Methenyltetrahydrofolate cyclohydrolase from Alphaproteobacteria presents a site made of helices and adjoining loops, rich in methionine, leucine, alanine and proline, with few charged groups. Such side chains offer little hydrogen bonding to orient a partner, so the chemical problem is how a small protein can settle into one definite position on a mostly nonpolar surface. All structures and binding effects described here are computed predictions, and none has been measured.

The target sequence is: MINSIDPAKDVDGFHISNVGLLGTGQKSMVPCTPLGCLMMLRDHHGSLSGMDAVVIGRSNIVGKPMAQLLLGDSCTVTIAHSRTKDLPDVVRRADIVVAAVGRPEMVPGDWIKEGATVIDVGINRIERDGKNKLVGDVDYASAAARAGAITPVPGGVGPMTIACLLANTLTACCRANKLPEPEGLTA

The starting design, a 64-residue minibinder with two helices, is: VYVWDEETLLRIVLKFYRQIFRLLLKLAKYDKDKAEKIRKKVDKEWKKYIKEYFKERKERRKKR

Structure prediction before any mutation:
């Protein structure tokens, strides 16, 4: 099903040819959520080269493409997940933590290296004190006490994903019309 | 701790929209009708983003 979609019109970047191009460092359409995360990281750090990054989550929509983008910016990248042995220790080594597991507040502050950058991709609806609340995959209060930079939930990654969807739509139109693509809007 | 707060995210998003606007001007040189269709789509998605953003702020204020 997904492989029958024209890769040039794949604005969400899920077509298998776009996944393969991304994995080999070739020009492709980047999935919106990981692209948004990359733009935030680049805006904050300038260069990511040589940083230790951990991506918690191995999904085809976020975790894997995020790891490929970080690798493309010359990070040392670890992909971690629910089966990872000693997960707290694996996360604690990283300068950049991307939490994309879909587990409410799973990542506490004591997993965060002092001064690390924390990107919380999760959006989880929970009940707290009888009220519905949106939280991320990271325990924000404890992580913010350790982190050097952190995304909130709500806010943070969500608005960037929408901006990146618009950028990918325009990029697809440029490719279809053989026009110059915008700089810095794709990987 | 640095926080990607609403003001910071808006700054980053506006930087993207400046690039999008420049690209729309280039496209208009080749196909005015297509450029206008894309501009309308961009405006529509931007209005949805703003609507959802202010909806979220209203819900937080009601819960105070």
């Amino acid at each position: 099903m997904i492989n029958s979609i024209d890769p040039a019109k794949d604005v969400d970047g899920f077509h298998i040819s776009n996944v393969g191009l991304l994995g080999t460092g070739q020009k492709s359409m980047v999935p919106c959520t990981p692209l948004g995360c990359l733009m935030m990281l680049r805006d904050h750090h300038g260069s990511l080269s040589g940083m230790d990054a951990v991506v918690i989550g191995r999904s085809n929509i976020v975790g894997k493409p995020m790891a490929q983008l970080l690798l493309g910016d010359s990070c040392t990248v670890t992909i971690a997940h629910s089966r990872t042995k000693d997960l707290p220790d694996v996360v604690r080594r990283a300068d950049i933590v991307v939490a994309a597991v879909g587990r409410p507040e799973m990542v506490p502050g004591d997993w965060i290296k002092e001064g690390a950058t924390v990107i919380d991709v999760g959006i989880n609806r929970i009940e707290r004190d009888g009220k519905n609340k949106l939280v991320g995959d990271v325990d924000y209060a404890s992580a913010a006490a350790r982190a050097g930079a952190i995304t909130p939930v709500p806010g943070g990654v969500g608005p960037m994903t929408i901006a990146c969807l618009l950028a990918n739509t325009l990029t697809a139109c440029c490719r279809a019309n053989k026009l110059p693509e915008p700089e810095g809007l794709t990987a | 701790v640095y926080v990607w707060d609403e003001e910071t995210l808006l700054r980053i998003v506006l930087k993207f929209y400046r690039q999008i606007f420049r690209l729309l001007l280039k496209l208009a040189k080749y196909d005015k009708d297509k450029a206008e269709k894309i501009r309308k789509k961009v405006d529509k998605e931007w209005k949805k983003y703003i609507k959802e953003y202010f909806k979220e702020r209203k819900e937080r204020r009601k819960k105070r």

Each candidate carries one substitution in the binder and is compared with the template, the best design so far. The starting design serves as the first template, and the model cannot place it on the target with confidence.

Y49F, in helix 2, leaves predicted binding about the same. It removes the tyrosine hydroxyl and keeps the ring. Neither version has a reliable pose, so there are no contacts to compare, and Y49 stays.

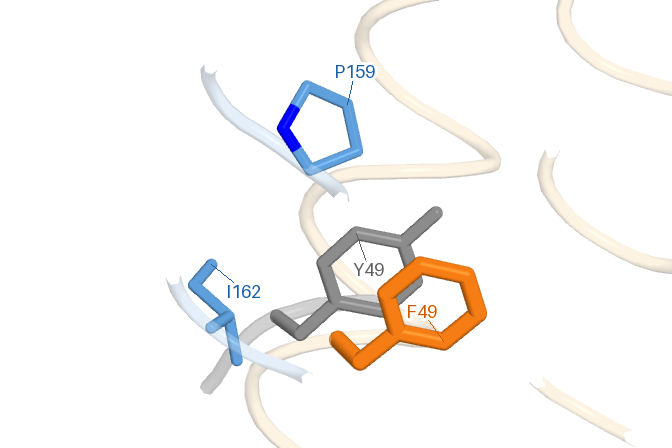
Y49F beside target P159 and I162, with the old side chain in gray, the new one in orange and target residues in blue. The close-ups each come from a single predicted structure, whose polar contacts are dashed; the discussion ignores those that don't recur across predictions.

Y30H, late in helix 1, is neither a predicted gain nor a loss. The smaller, more polar ring leaves the placement uncertain and is not kept.

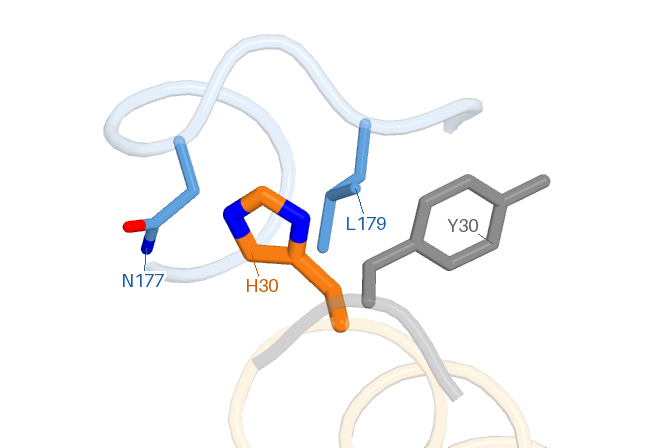
Y30H with target N177 and L179.

Y49I is about as likely to bind as the template, by the model. A branched aliphatic side chain does no more than phenylalanine to settle the pose, and the template stands.

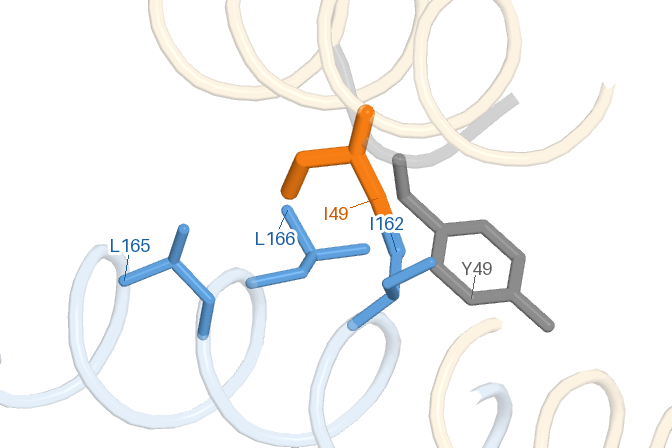
Y49I with target I162, L165 and L166, the old binder laid onto the new pose.

Y17F makes no appreciable difference to predicted binding. Dropping the hydroxyl makes this helix 1 position more hydrophobic, but no dependable interface appears, and Y17 remains.

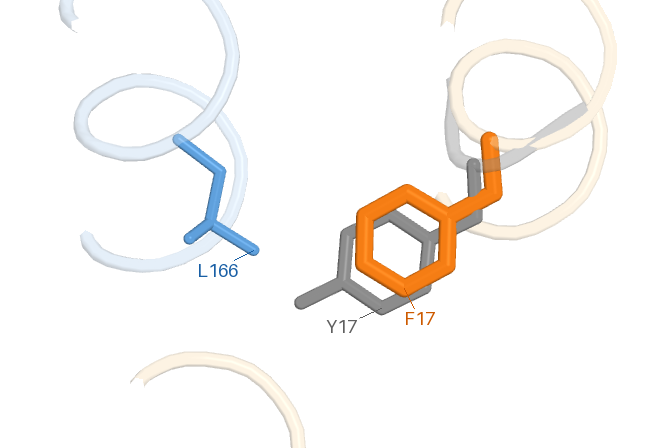
Y17F with target L166.

W4L is also neutral in the prediction. It exchanges a broad indole in the N-terminal loop for a smaller side chain and is set aside. With both poses uncertain, the tie says little about what tryptophan might contribute in a well-seated binder.

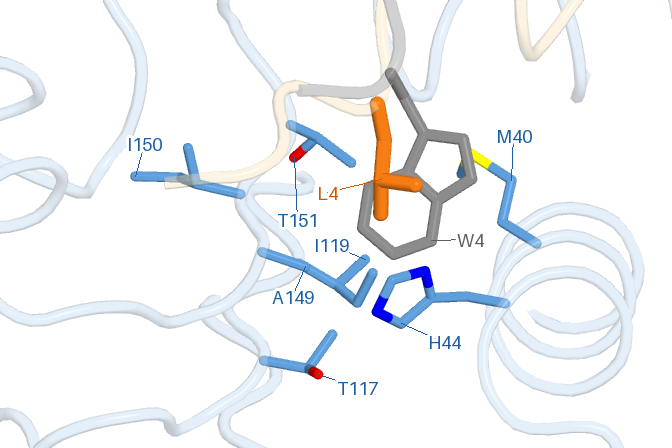
W4L among target M40, H44, T117, I119, A149, I150 and T151.

K63T gives a predicted binder on a par with the template. Removing a positive charge near the end of helix 2 leaves the docking unresolved, and lysine stays.

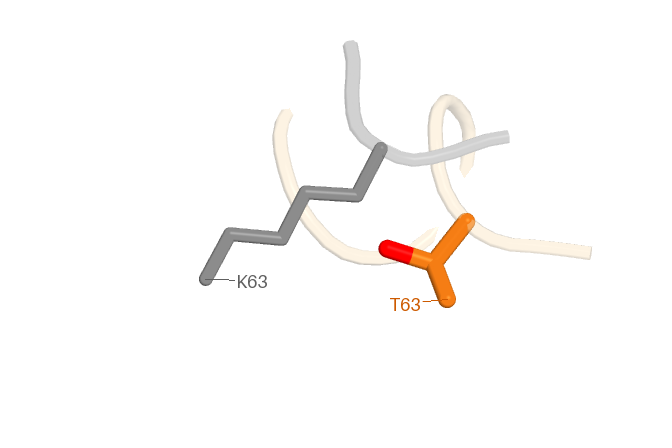
K63T, the old binder laid onto the new pose, with no target residue near enough to draw.

V13Y brings no clear predicted change. A large aromatic group on helix 1 yields no more definite a pose than valine does, so the starting design is still the template.

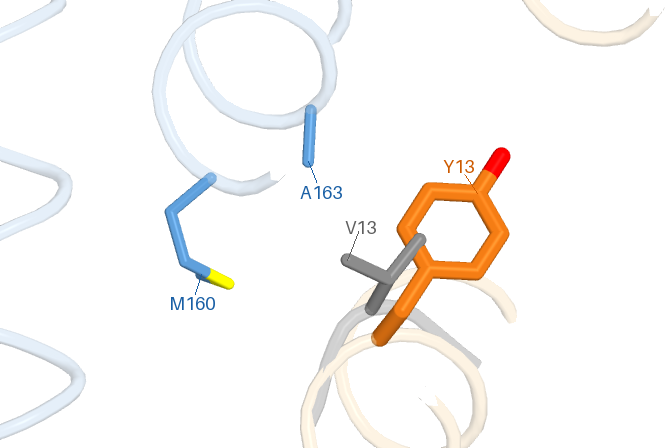
V13Y with target M160 and A163.

F16M is a better predicted binder and becomes the template. The model now places the binder with confidence, and M16, in the middle of helix 1, rests against target M39, A163 and L185. These residues come from separate stretches of the target chain. A flexible, unbranched methionine plausibly fits the space where they meet more easily than a rigid phenyl ring.

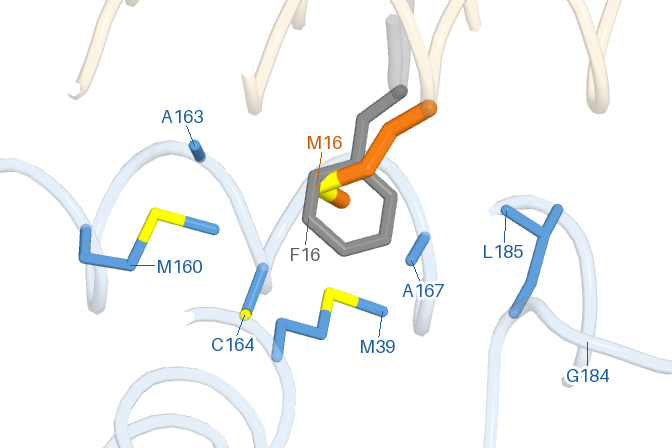
F16M among target M39, M160, A163, C164, A167, G184 and L185.

L27V is a predicted loss. In the template, L27 of helix 1 lies against target L179, whereas the valine candidate has no trustworthy pose at all. Valine is shorter and less favorable in a helix, and either property could unsettle the interface. Leucine is retained.

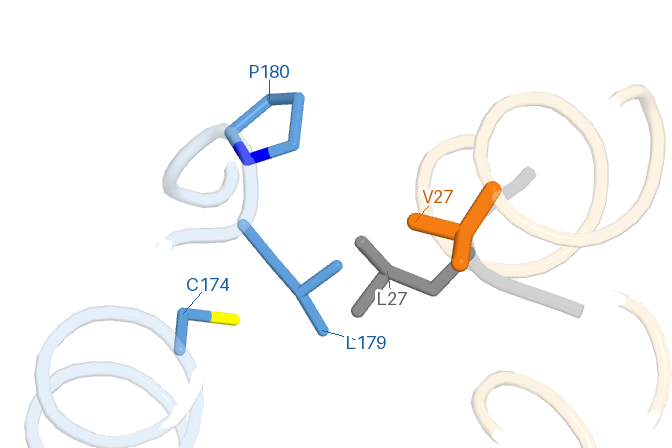
L27V with target C174, L179 and P180.

L23I is less likely to bind, by the model. Both isomers touch target L170 and P182 from helix 1, and the candidate even adds a hydrogen bond from binder R60 to the backbone of target P154. The contacts do not explain the loss, although branching next to the backbone may suit this spot less well. L23 stays.

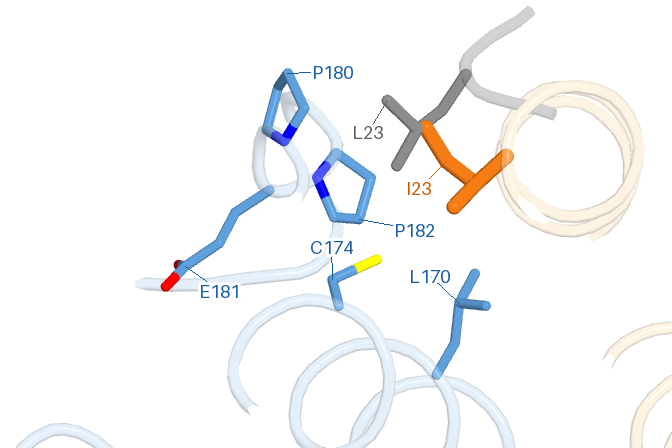
L23I with target L170, C174, P180, E181 and P182.

W46Y, in helix 2, is a large predicted gain. The tryptophan only grazes target L166, and the tyrosine makes no lasting contact with the target, so the effect appears indirect. Along helix 1, binder L9 now meets target P152, while Y17 and I20 close onto target A163. Meanwhile the binder's N-terminal loop lets go: V1 leaves target A149, V3 leaves target P152, and Y2 loses its backbone hydrogen bond with target I150.

One reading is that the smaller ring allows helix 1 to sit closer to the target, with L9 taking over the proline from V3. The template now carries F16M and W46Y.

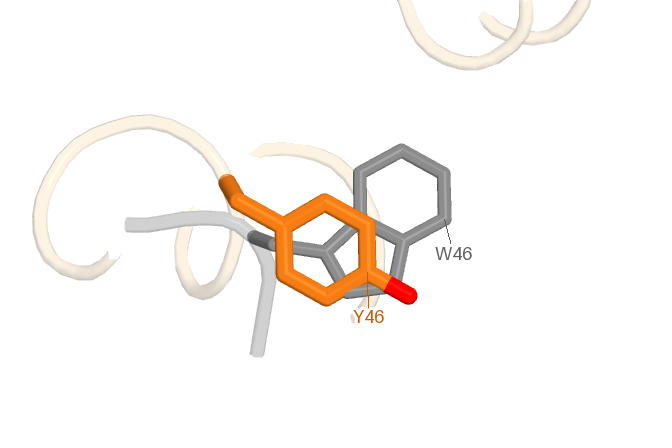
W46Y, the old binder laid onto the new pose, with no target residue near enough to draw.

Y2F is a much poorer predicted binder. Where Y2 just brushes target G148, F2 lies against target H44 and A149 and forms backbone hydrogen bonds with target G148 and I150. Binder V1, V3 and W4 also gain contacts, with target A149, P152 and I150 respectively. Helix 1, however, gives up the contacts of L9 with target P152, V13 with target M160 and Y17 with target A163. The more hydrophobic ring seems to draw the loop onto the target at the expense of more valuable helix packing. Y2 is kept.

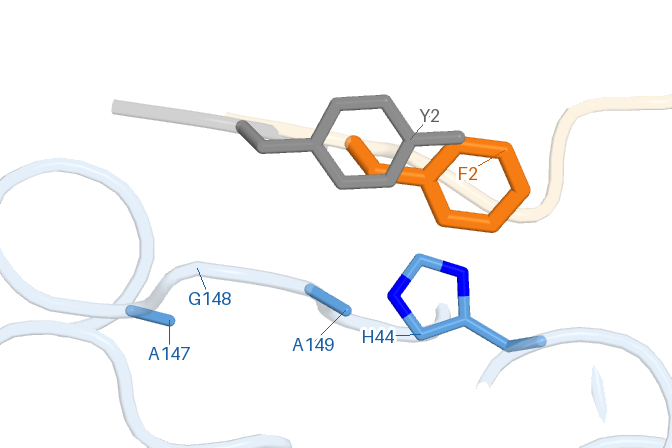
Y2F with target H44, A147, G148 and A149.

V13I comes out as a predicted loss and is dropped. Valine and isoleucine both sit against target P159 and M160, so the contacts offer no explanation. There may be little room for the extra carbon.

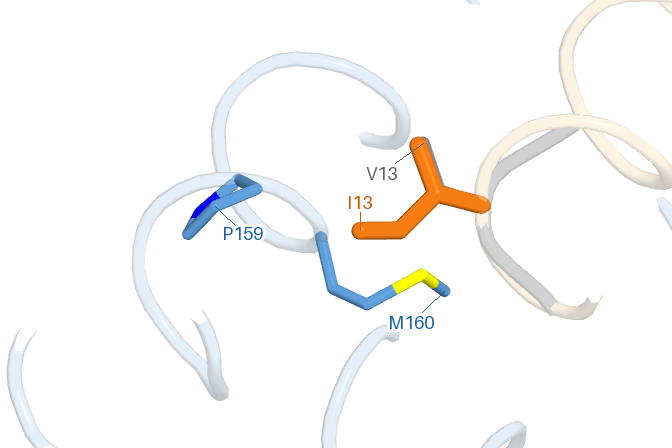
V13I with target P159 and M160.

With I20T, the design is far less likely to bind, by the model. I20 spans target A163, A167 and L170, on successive turns of one helix, while threonine reaches only L170. Binder L9, V13 and Y17 also lose their hold on target P152, M160 and A163 respectively, and the N-terminal loop returns to target A149 and I150. The alanines probably form a shallow hollow that needs nonpolar bulk from the binder. Threonine is smaller and brings a hydroxyl that their methyl groups cannot satisfy. I20 stays.

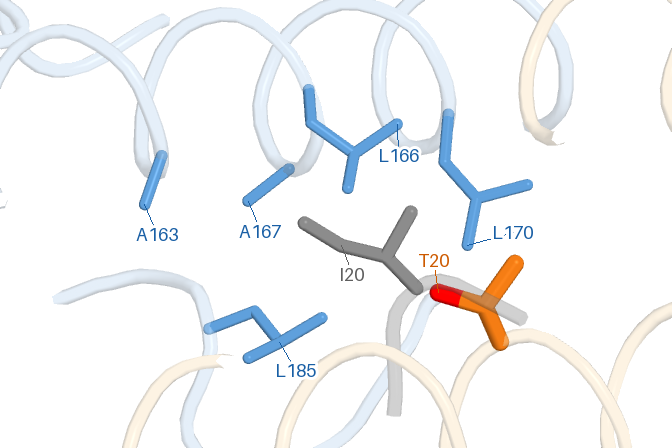
I20T among target A163, L166, A167, L170 and L185.

V13A produces a large predicted loss. Alanine gives up valine's contacts with target P159 and M160 and only skims target A163. Binder L9, I20 and L23 come away from target P152, A163 and L185 respectively, and the loop again settles on target A149 and I150. A lone methyl group appears too small to support this part of helix 1, and the template is unchanged.

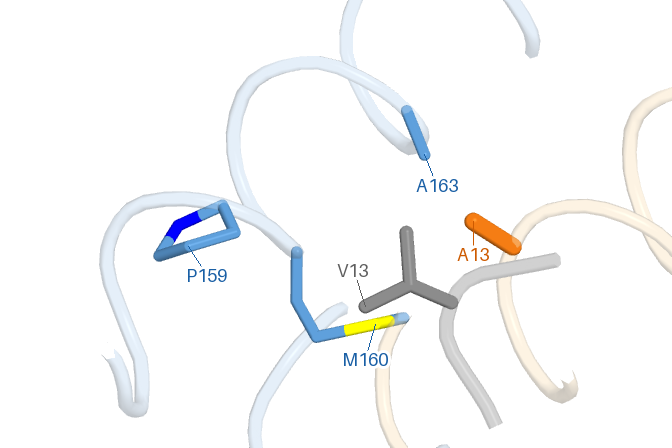
V13A with target P159, M160 and A163.

V13M is a far poorer predicted binder as well. Methionine keeps target P159 and M160 and adds A163, yet binder L9, I20 and L23 lose the same contacts as in the alanine candidate, and the loop reattaches. The longer side chain may prop the helix away from the surface. With alanine, isoleucine and methionine all falling behind on this template, position 13 seems to need a closely matched size, and valine remains. The earlier tie for tyrosine comes from a design with no settled pose to disturb.

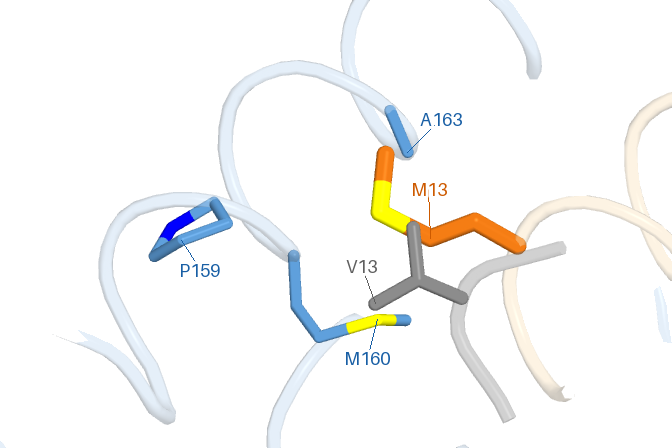
V13M with target P159, M160 and A163.

Y49R leads to a large predicted loss. Y49 lies against target P159, whereas arginine hydrogen-bonds to the backbone of target K9 and touches target V11 in a shifted pose. Binder L9 leaves target P152, Y17 and I20 leave target A163, and the N-terminal contacts reappear. Aromatic rings pack well on proline, and exchanging that contact for a charged group may pull the binder out of register. Y49 stays, though the earlier ties for phenylalanine and isoleucine, both without reliable poses, leave open whether tyrosine itself is needed.

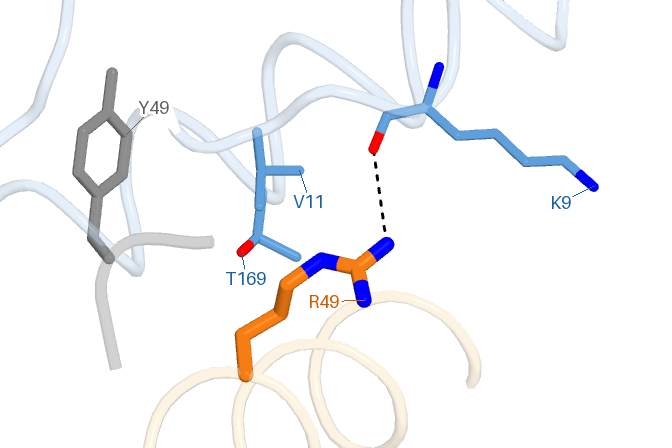
Y49R with target K9, V11 and T169, the old binder laid onto the new pose.

V1Q is a predicted gain and enters the template. V1 touches target A147, while glutamine has no persistent partner on the target. The lost contact does not itself explain the gain. A polar first residue may be more comfortable in water and less inclined to draw the loop into the arrangement seen in several poorer candidates.

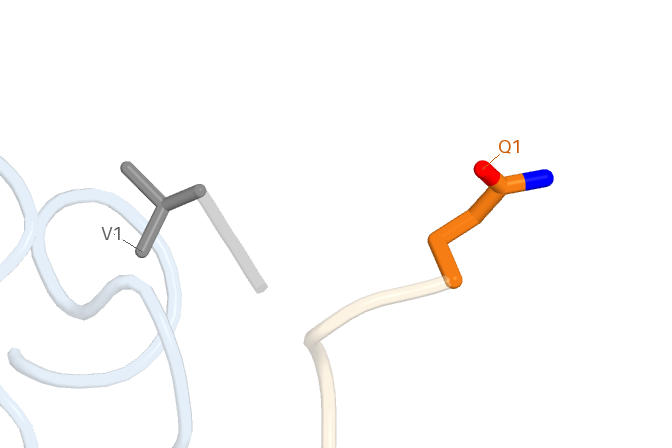
V1Q, the old binder laid onto the new pose, with no target residue near enough to draw.

The best design combines F16M, W46Y and V1Q. It is a far better predicted binder than the start and has a confidently modelled interface.

Its sequence is: QYVWDEETLLRIVLKMYRQIFRLLLKLAKYDKDKAEKIRKKVDKEYKKYIKEYFKERKERRKKR

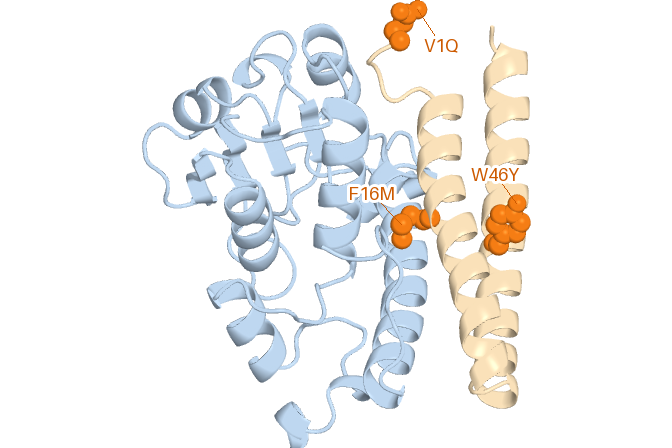
The whole final complex, with the target in pale blue, the binder in pale orange and the substituted side chains Q1, M16 and Y46 as orange spheres.

For this target, the predictions favor a closely fitted nonpolar stripe along binder helix 1. At its center, a flexible methionine at position 16 reaches target M39, M160, A163, C164 and L185. On either side, a compact valine at 13 meets target M160, and an isoleucine at 20 covers target A163, A167 and L170. Leucine is preferred to the beta-branched alternatives tried at 23, against target L170, C174, P182 and L185, and at 27, which now touches target C173. The contacts of binder L9 with target P152 and Y17 with target A163 accompany the best predicted binders.

Around that stripe, binder W4 lies among target residues including M40, H44 and I150, and binder R11 forms a salt bridge with target D43. Helix 2 lays I38 against target T169 and L170, V42 against target L166 and Y49 against target P159. The individual worth of most of these surrounding contacts is not established.

Off the interface, the predictions prefer tyrosine to tryptophan at binder position 46, glutamine to valine at 1 and tyrosine to phenylalanine at 2. They argue against resizing V13, placing a small polar residue at 20 or arginine at 49, and gaining contacts at the N-terminal tip when the price is looser packing along helix 1.